Researcher: The target is the 4'-phosphopantetheinyl transferase Sfp from Eubacteriales.

Target sequence: MELYIYENYRDMFPEASGRELTDLLILDALRQCGVHAGRVERTDRGKPYIAGVCTDPDEDRAICDNSDGRPYISVSHSGAYFGCLVSDVPAGLDIQQERNVRVEKVSRRYFTEEEQRYIEKTGSDGFFLLWARKEAYCKYTGRGLEEILGGTPVLGRSDVEFTDFQLEKGMYCSCCRKI

Starting minibinder: MRRPYVPPIVIERGDVTTYYRPEFEREGDRAREYAIRIVAYTLRNEDGRRFRRMVFEPISLEDVEAELQ

Computed backbone of the complex, before any changes:
Amino acid sequence: MELYIYENYRDMFPEASGRELTDLLILDALRQCGVHAGRVERTDRGKPYIAGVCTDPDEDRAICDNSDGRPYISVSHSGAYFGCLVSDVPAGLDIQQERNVRVEKVSRRYFTEEEQRYIEKTGSDGFFLLWARKEAYCKYTGRGLEEILGGTPVLGRSDVEFTDFQLEKGMYCSCCRKI
Amino acid sequence: MRRPYVPPIVIERGDVTTYYRPEFEREGDRAREYAIRIVAYTLRNEDGRRFRRMVFEPISLEDVEAELQ
Repeated sequence: MELYIYENYRDMFPEASGRELTDLLILDALRQCGVHAGRVERTDRGKPYIAGVCTDPDEDRAICDNSDGRPYISVSHSGAYFGCLVSDVPAGLDIQQERNVRVEKVSRRYFTEEEQRYIEKTGSDGFFLLWARKEAYCKYTGRGLEEILGGTPVLGRSDVEFTDFQLEKGMYCSCCRKI
Repeated sequence: MRRPYVPPIVIERGDVTTYYRPEFEREGDRAREYAIRIVAYTLRNEDGRRFRRMVFEPISLEDVEAELQ
């Protein structure tokens, strides 16, 4: 699993915007990990995936685990950052800029009791960490916000592994991968 | 109130930045005794634009302590 981070990503392809820009960034990240001749397609919900991949057999860095050589990807952008997670197993990525929120009110509505206790101990840092995990998990499943609204837990899971860090102060990142 | 996460330890050497993020899952059903080593390479693509390639590696807490000594 590798994560490709583009800072000030809107300047990467100045004539492109929207999906065209993000598709170019995805393909740039794939070239950096040795994946060639693919194209970006999207599900009905807008989740990007890679079709038509031809992996160079000499590339030691190929991140594919299926018979057609297709990598799993997940993308996110927040502020000046664009991220593309490339994985040999199903995965999800979220980049979450901190913002002014009523932490106790929101956590009571969308978080489990265990997660609320975690947030009480950790404050806003714990809140944004767990929120980024919930978003990353939604991208991993591809089922959108229904996971969050349904109160899906993100502490103590046995089906996925989370890797959490900050790209800079107040820019929370979570990578979710299938175990 | 417990301290959330120990801030990542950051080591910068040229175009390579190494982060260590210890896992502190003590409050759940069991403790986990490992860390994630995150190595970030600042690189340029064919257009000369910068990006970071970040590689994640599980590492034992003993090995983290040894690397920091």

Modeller: All structures and outcomes here are computed predictions, plausible but unconfirmed by measurement.

Researcher: The first step is Arg3→Glu, in a binder loop. What happens?

Modeller: Arg3 has no stable partner on the target. With glutamate, the design is more likely to bind, by the model, and becomes the reference. The pose shifts and Glu3 forms a salt bridge with target Lys121, so an acid probably suits this positive neighbourhood.

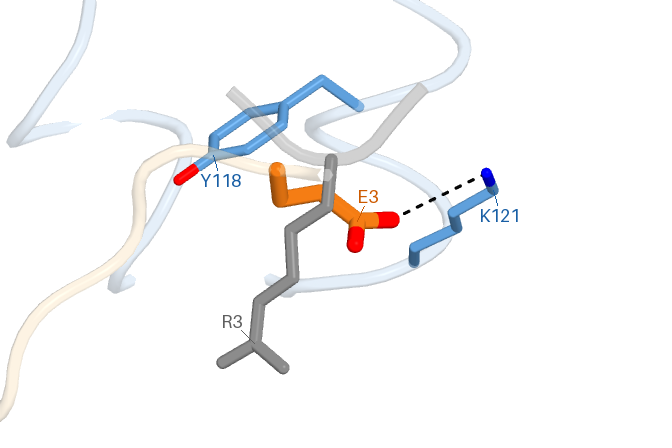
Arg3→Glu, with the old side chain gray, the new one orange, and target Tyr118 and Lys121 blue. The close-ups each come from a single predicted structure, whose polar contacts are dashed; the discussion ignores those that don't recur across predictions.

Researcher: And Arg21→Val, on the binder's second strand?

Modeller: In the shifted pose, Arg21 makes no lasting contact. The model finds this variant far more likely to bind, making it the reference. Val21 rests against target Thr163, and binder Tyr19 and Glu25 gain contacts with target Phe165 and Arg133, respectively. A compact, strand-favoring side chain may let the surfaces fit closer.

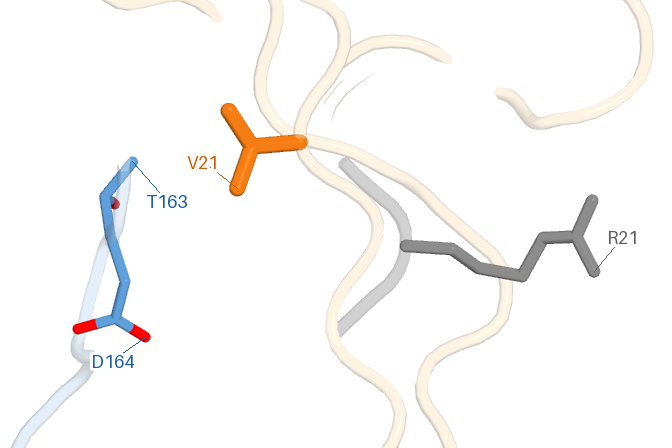
Arg21→Val beside target Thr163 and Asp164.

Researcher: What about Pro4→Ala?

Modeller: This loop proline only grazes target Tyr118 and Lys121. Binding is predicted to be about as likely, so the reference stays. Ala4 brushes target Tyr118 and Thr122, suggesting a peripheral position.

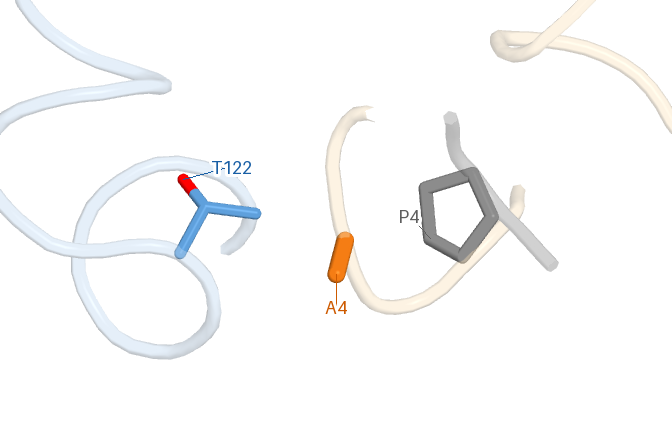
Pro4→Ala near target Thr122.

Researcher: Suppose Arg2→Glu and Asp47→Arg come together.

Modeller: Both sit in loops, where Arg2 has no steady partner and Asp47 skims target Phe13. The modelled chance of binding hardly moves, and neither is kept. Arg47 lies against Phe13, but binder Glu2 finds no partner.

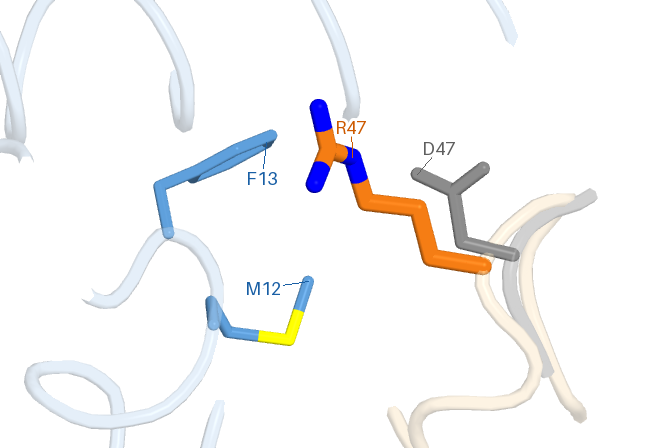
Asp47→Arg with target Met12 and Phe13.

Researcher: And Asp47→Ser?

Modeller: It replaces the same faint contact with target Phe13. The design is no more or less likely to bind, by the model, and is set aside. Ser47 holds no contact, but there was apparently little to lose.

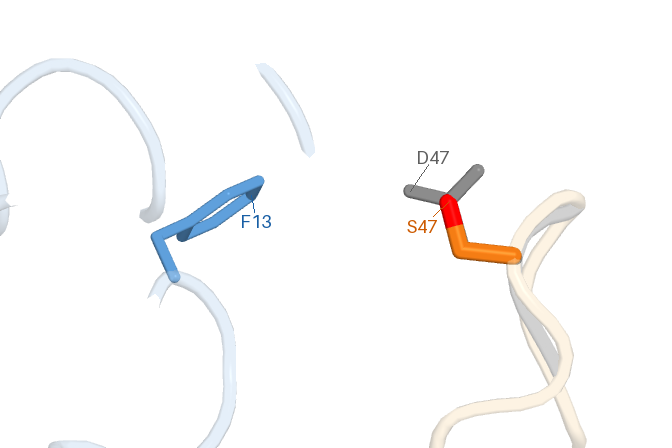
Asp47→Ser near target Phe13.

Researcher: What does Glu25→Val do on the second strand?

Modeller: Glu25 forms a salt bridge with target Arg133 and a hydrogen bond to the backbone of target Gly156. The model rates binding about equally likely, so the reference holds. Val25 has no stable contact, which suggests those polar links are dispensable here.

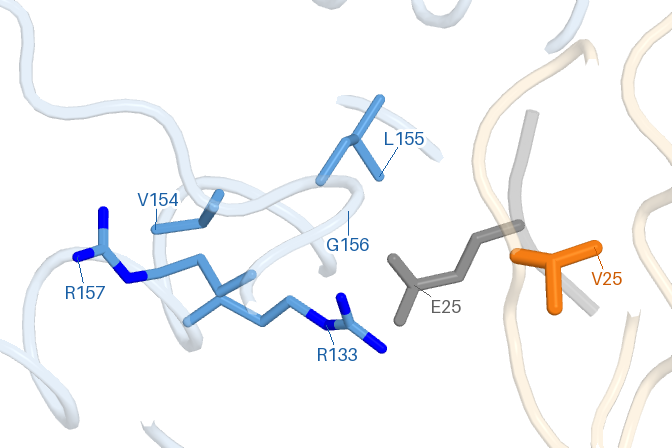
Glu25→Val with target Arg133, Leu155 and Gly156.

Researcher: How about Tyr19→Asn with Ile36→His?

Modeller: Tyr19, on the second strand, touches target Phe165, and Ile36, on the third, touches target Thr163. This pair is far less likely to bind, by the model, and is dropped. The pose shifts, with Asn19 hydrogen-bonding to the backbone of target Asp164, and His36 to target Glu161 and Thr163. Binder Tyr5, Pro8 and Val21 lose packing contacts. The new polar bonds probably cannot repay the lost nonpolar contact, though neither mutation can be blamed separately.

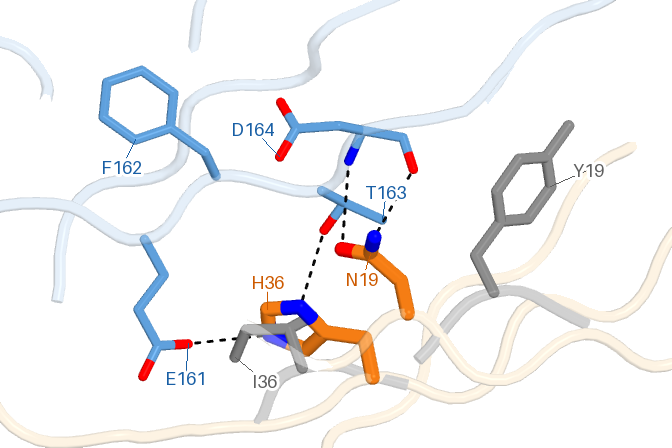
Tyr19→Asn and Ile36→His along target Glu161 to Asp164.

Researcher: What about Asp47→Arg alone?

Modeller: Again, the aspartate just reaches target Phe13. The predicted likelihood of binding is essentially unchanged, and the reference stays. Arg47 meets Phe13 and pairs with target Glu15, but a salt bridge may add little where water competes for the charges.

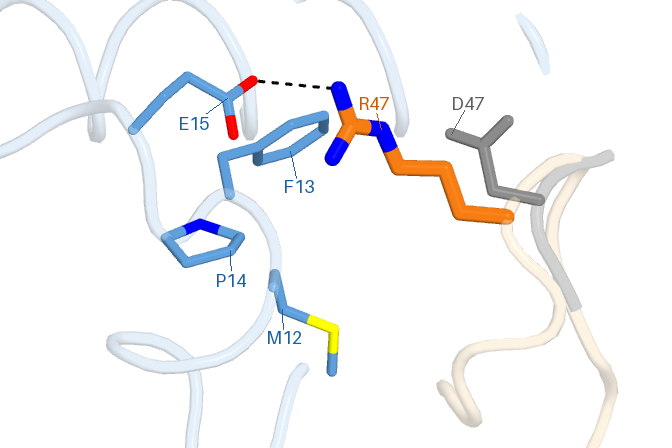
Asp47→Arg beside target Met12, Phe13 and Glu15.

Researcher: And Glu27→Asp, on the second strand?

Modeller: Glu27 lightly touches target Gly156. The model sees a similar chance of binding, so glutamate remains. The shorter aspartate loses a contact that presumably counts for little.

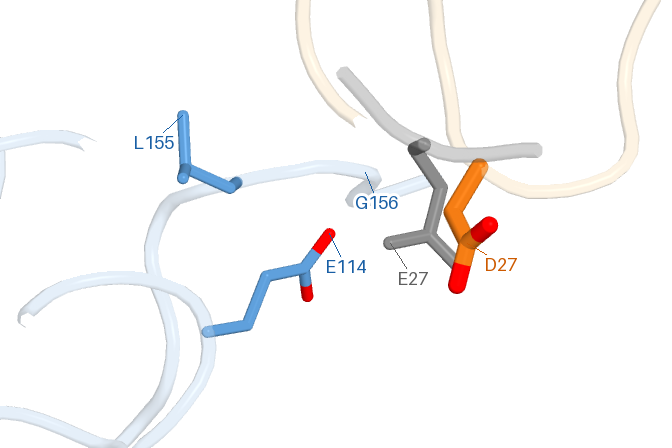
Glu27→Asp with target Glu114, Leu155 and Gly156.

Researcher: What if Arg2→Glu is combined with Glu25→Val?

Modeller: Arg2 lacks a partner, while Glu25 holds target Arg133 and Gly156. Together the mutations make binding more likely, by the model, and both enter the reference. Binder Glu2 forms salt bridges with target Arg117 and Lys121, and Val25 settles against target Ile179. Binder Glu3 now engages target Arg133, Leu155 and the Gly156 backbone. Neither mutation helps in its earlier setting, so they may cooperate: removing Glu25 could free Arg133 for Glu3 while Glu2 takes Lys121.

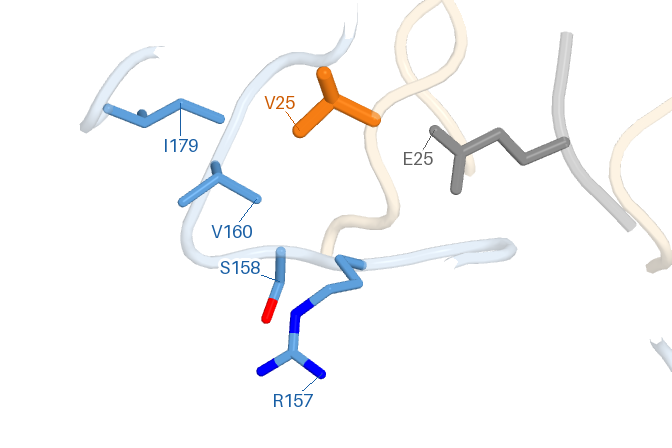
Glu25→Val with target Arg157, Ser158, Val160 and Ile179.

Researcher: From there, what does binder Glu2→Leu do?

Modeller: That glutamate pairs with target Arg117 and Lys121. Leucine leaves the design less likely to bind in the model and is not kept. It only grazes Lys121, and binder Glu3 loses its contacts too, suggesting that the charge helps position the whole loop.

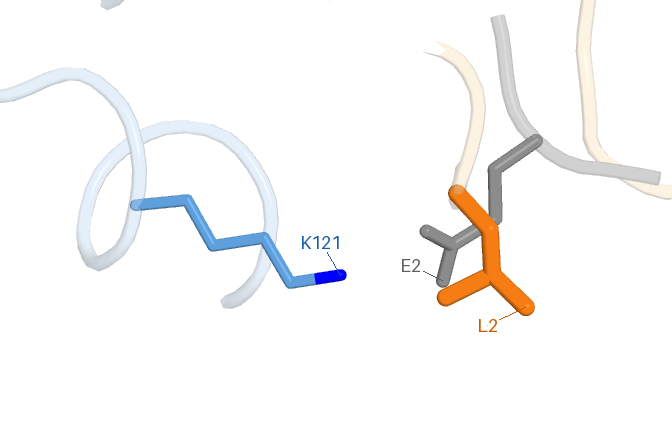
Binder Glu2→Leu near target Lys121.

Researcher: And Tyr5→Trp, in the same loop?

Modeller: Tyr5 lies against target Tyr118, Thr122 and Leu129, all in helices. Binding becomes less likely, by the model, so tyrosine stays. Trp5 still reaches Tyr118 and Leu129, but the salt bridges to target Arg117 and Arg133 disappear. The larger ring may displace the loop.

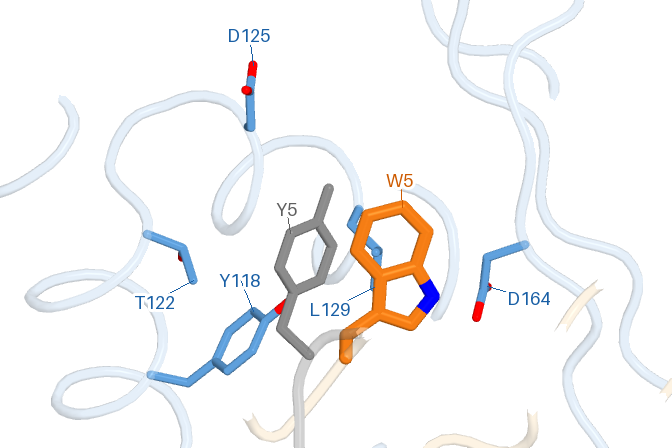
Tyr5→Trp among target Tyr118, Thr122 and Leu129.

Researcher: What about Arg49→Phe with Phe56→Asp, on the fourth strand?

Modeller: Arg49 touches target Met12. Phe56 makes a backbone hydrogen bond with target Met1 and nestles among target Met1, Leu3, Thr163, Phe165 and Cys175. The model makes this variant far less likely to bind, and it is discarded. No reliable pose emerges, so its contacts cannot be read. A charge in that largely hydrophobic pocket is a plausible cause, but this step does not separate the mutations.

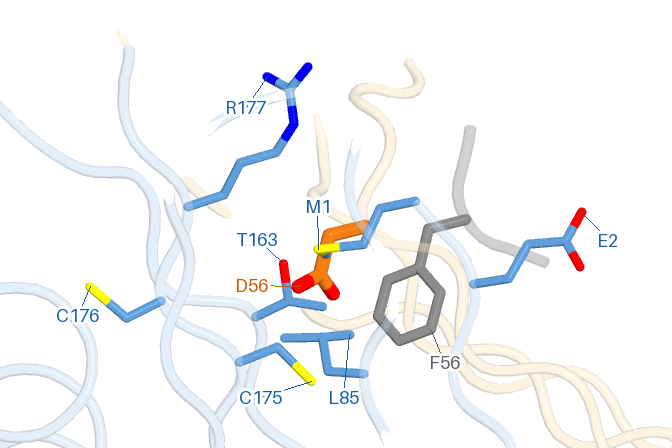
Phe56→Asp laid onto the reference pose, with target Met1, Thr163 and Cys175.

Researcher: How does Tyr5→Ala fare?

Modeller: It removes the ring that meets target Tyr118, Thr122 and Leu129. By the model, the design is less likely to bind, and the reference stands. Ala5 has no steady contact, and binder Glu2 and Glu3 lose their salt bridges. Since tryptophan also falls short, tyrosine seems well sized to anchor this loop.

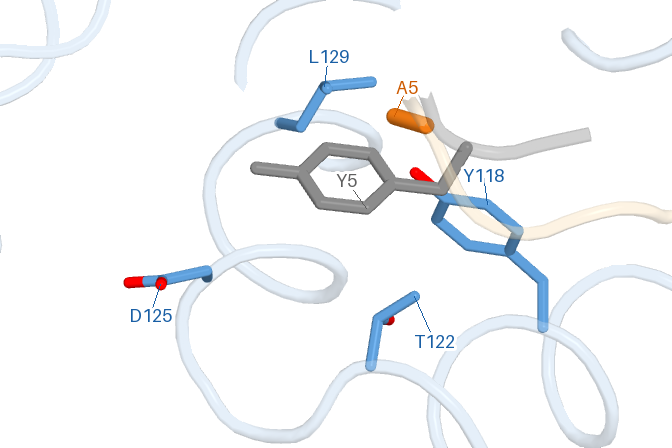
Tyr5→Ala among target Tyr118, Thr122 and Leu129.

Researcher: And Glu3→Lys with Phe56→His?

Modeller: Glu3 engages target Arg133, Leu155 and Gly156, while Phe56 fills the hydrophobic pocket. Predicted binding is far less likely, so neither carries forward. Lys3 has no partner, and His56 retains only its backbone bond and packing with target Met1. Charge repulsion and a more polar ring could both contribute.

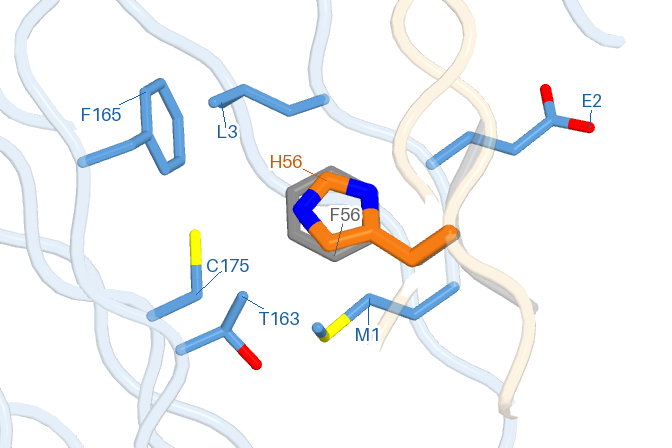
Phe56→His with target Met1, Leu3, Phe165 and Cys175.

Researcher: What does Met54→Ile do on the fourth strand?

Modeller: Met54 pairs its backbone with target Leu3 and touches target Leu3 and Phe165. Isoleucine makes the design far less likely to bind, by the model, so methionine stays. Ile54 keeps those same contacts, which therefore do not explain the result. Binder Glu2 and Glu3 lose some of theirs, so the branched side chain may alter how the binder sits.

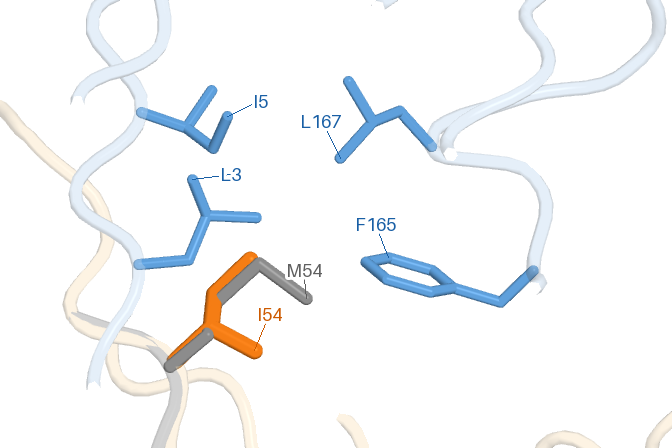
Met54→Ile among target Leu3, Ile5, Phe165 and Leu167.

Researcher: And Tyr19→Leu with Arg26→Tyr, both on the second strand?

Modeller: Tyr19 rests on target Phe165, and Arg26 hydrogen-bonds to the target backbone at Gly156 and Arg157. The model rates the pair less likely to bind, and it is not adopted. Leu19 still touches Phe165, while Tyr26 lies along target Gly156 to Ser158 without those hydrogen bonds. Their loss may matter, though neither mutation is isolated.

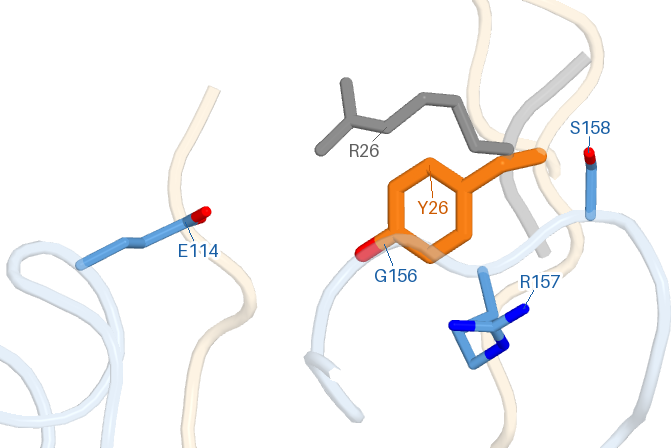
Arg26→Tyr beside target Gly156, Arg157 and Ser158.

Researcher: Which design ranks highest overall?

Modeller: The one carrying Arg2→Glu, Arg3→Glu, Arg21→Val and Glu25→Val, which by the model is far more likely to bind than the start.

Its sequence: MEEPYVPPIVIERGDVTTYYVPEFVREGDRAREYAIRIVAYTLRNEDGRRFRRMVFEPISLEDVEAELQ

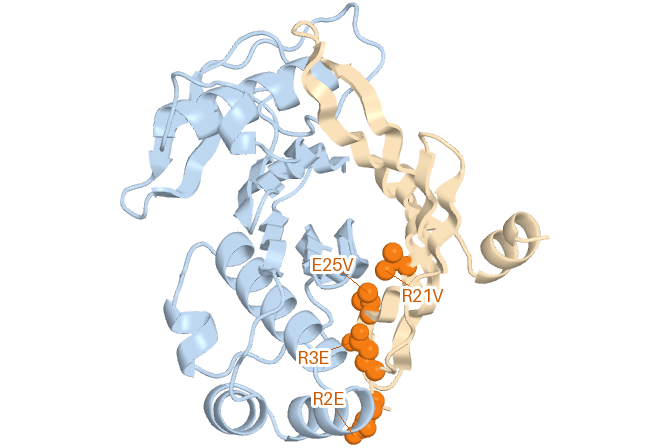
The final complex, with the target pale blue, the binder pale orange, and side chains that differ from the start as orange spheres.

Researcher: What does this target want from a binder?

Modeller: The predictions favor a fourth strand that pairs its backbone with target Met1, Leu3 and Ile5, placing binder Met54 and Phe56 against target Leu3 and Phe165. Binder Tyr19, a compact Val21 and Ile36 extend the packing over target Thr163 and Phe165, while binder Arg26 hydrogen-bonds to a target loop. They also favor acids at binder positions 2 and 3, facing target Arg117, Lys121 and Arg133, together with valine at binder position 25 and tyrosine at 5.

They disfavor leucine at binder position 2, a much smaller or larger residue at 5, and isoleucine at 54. Polar replacements at 19, 36 and 56 also look unfavorable, although that evidence comes from paired mutations. The substitutions at 4, 27 and 47 make little predicted difference, even when they add contacts.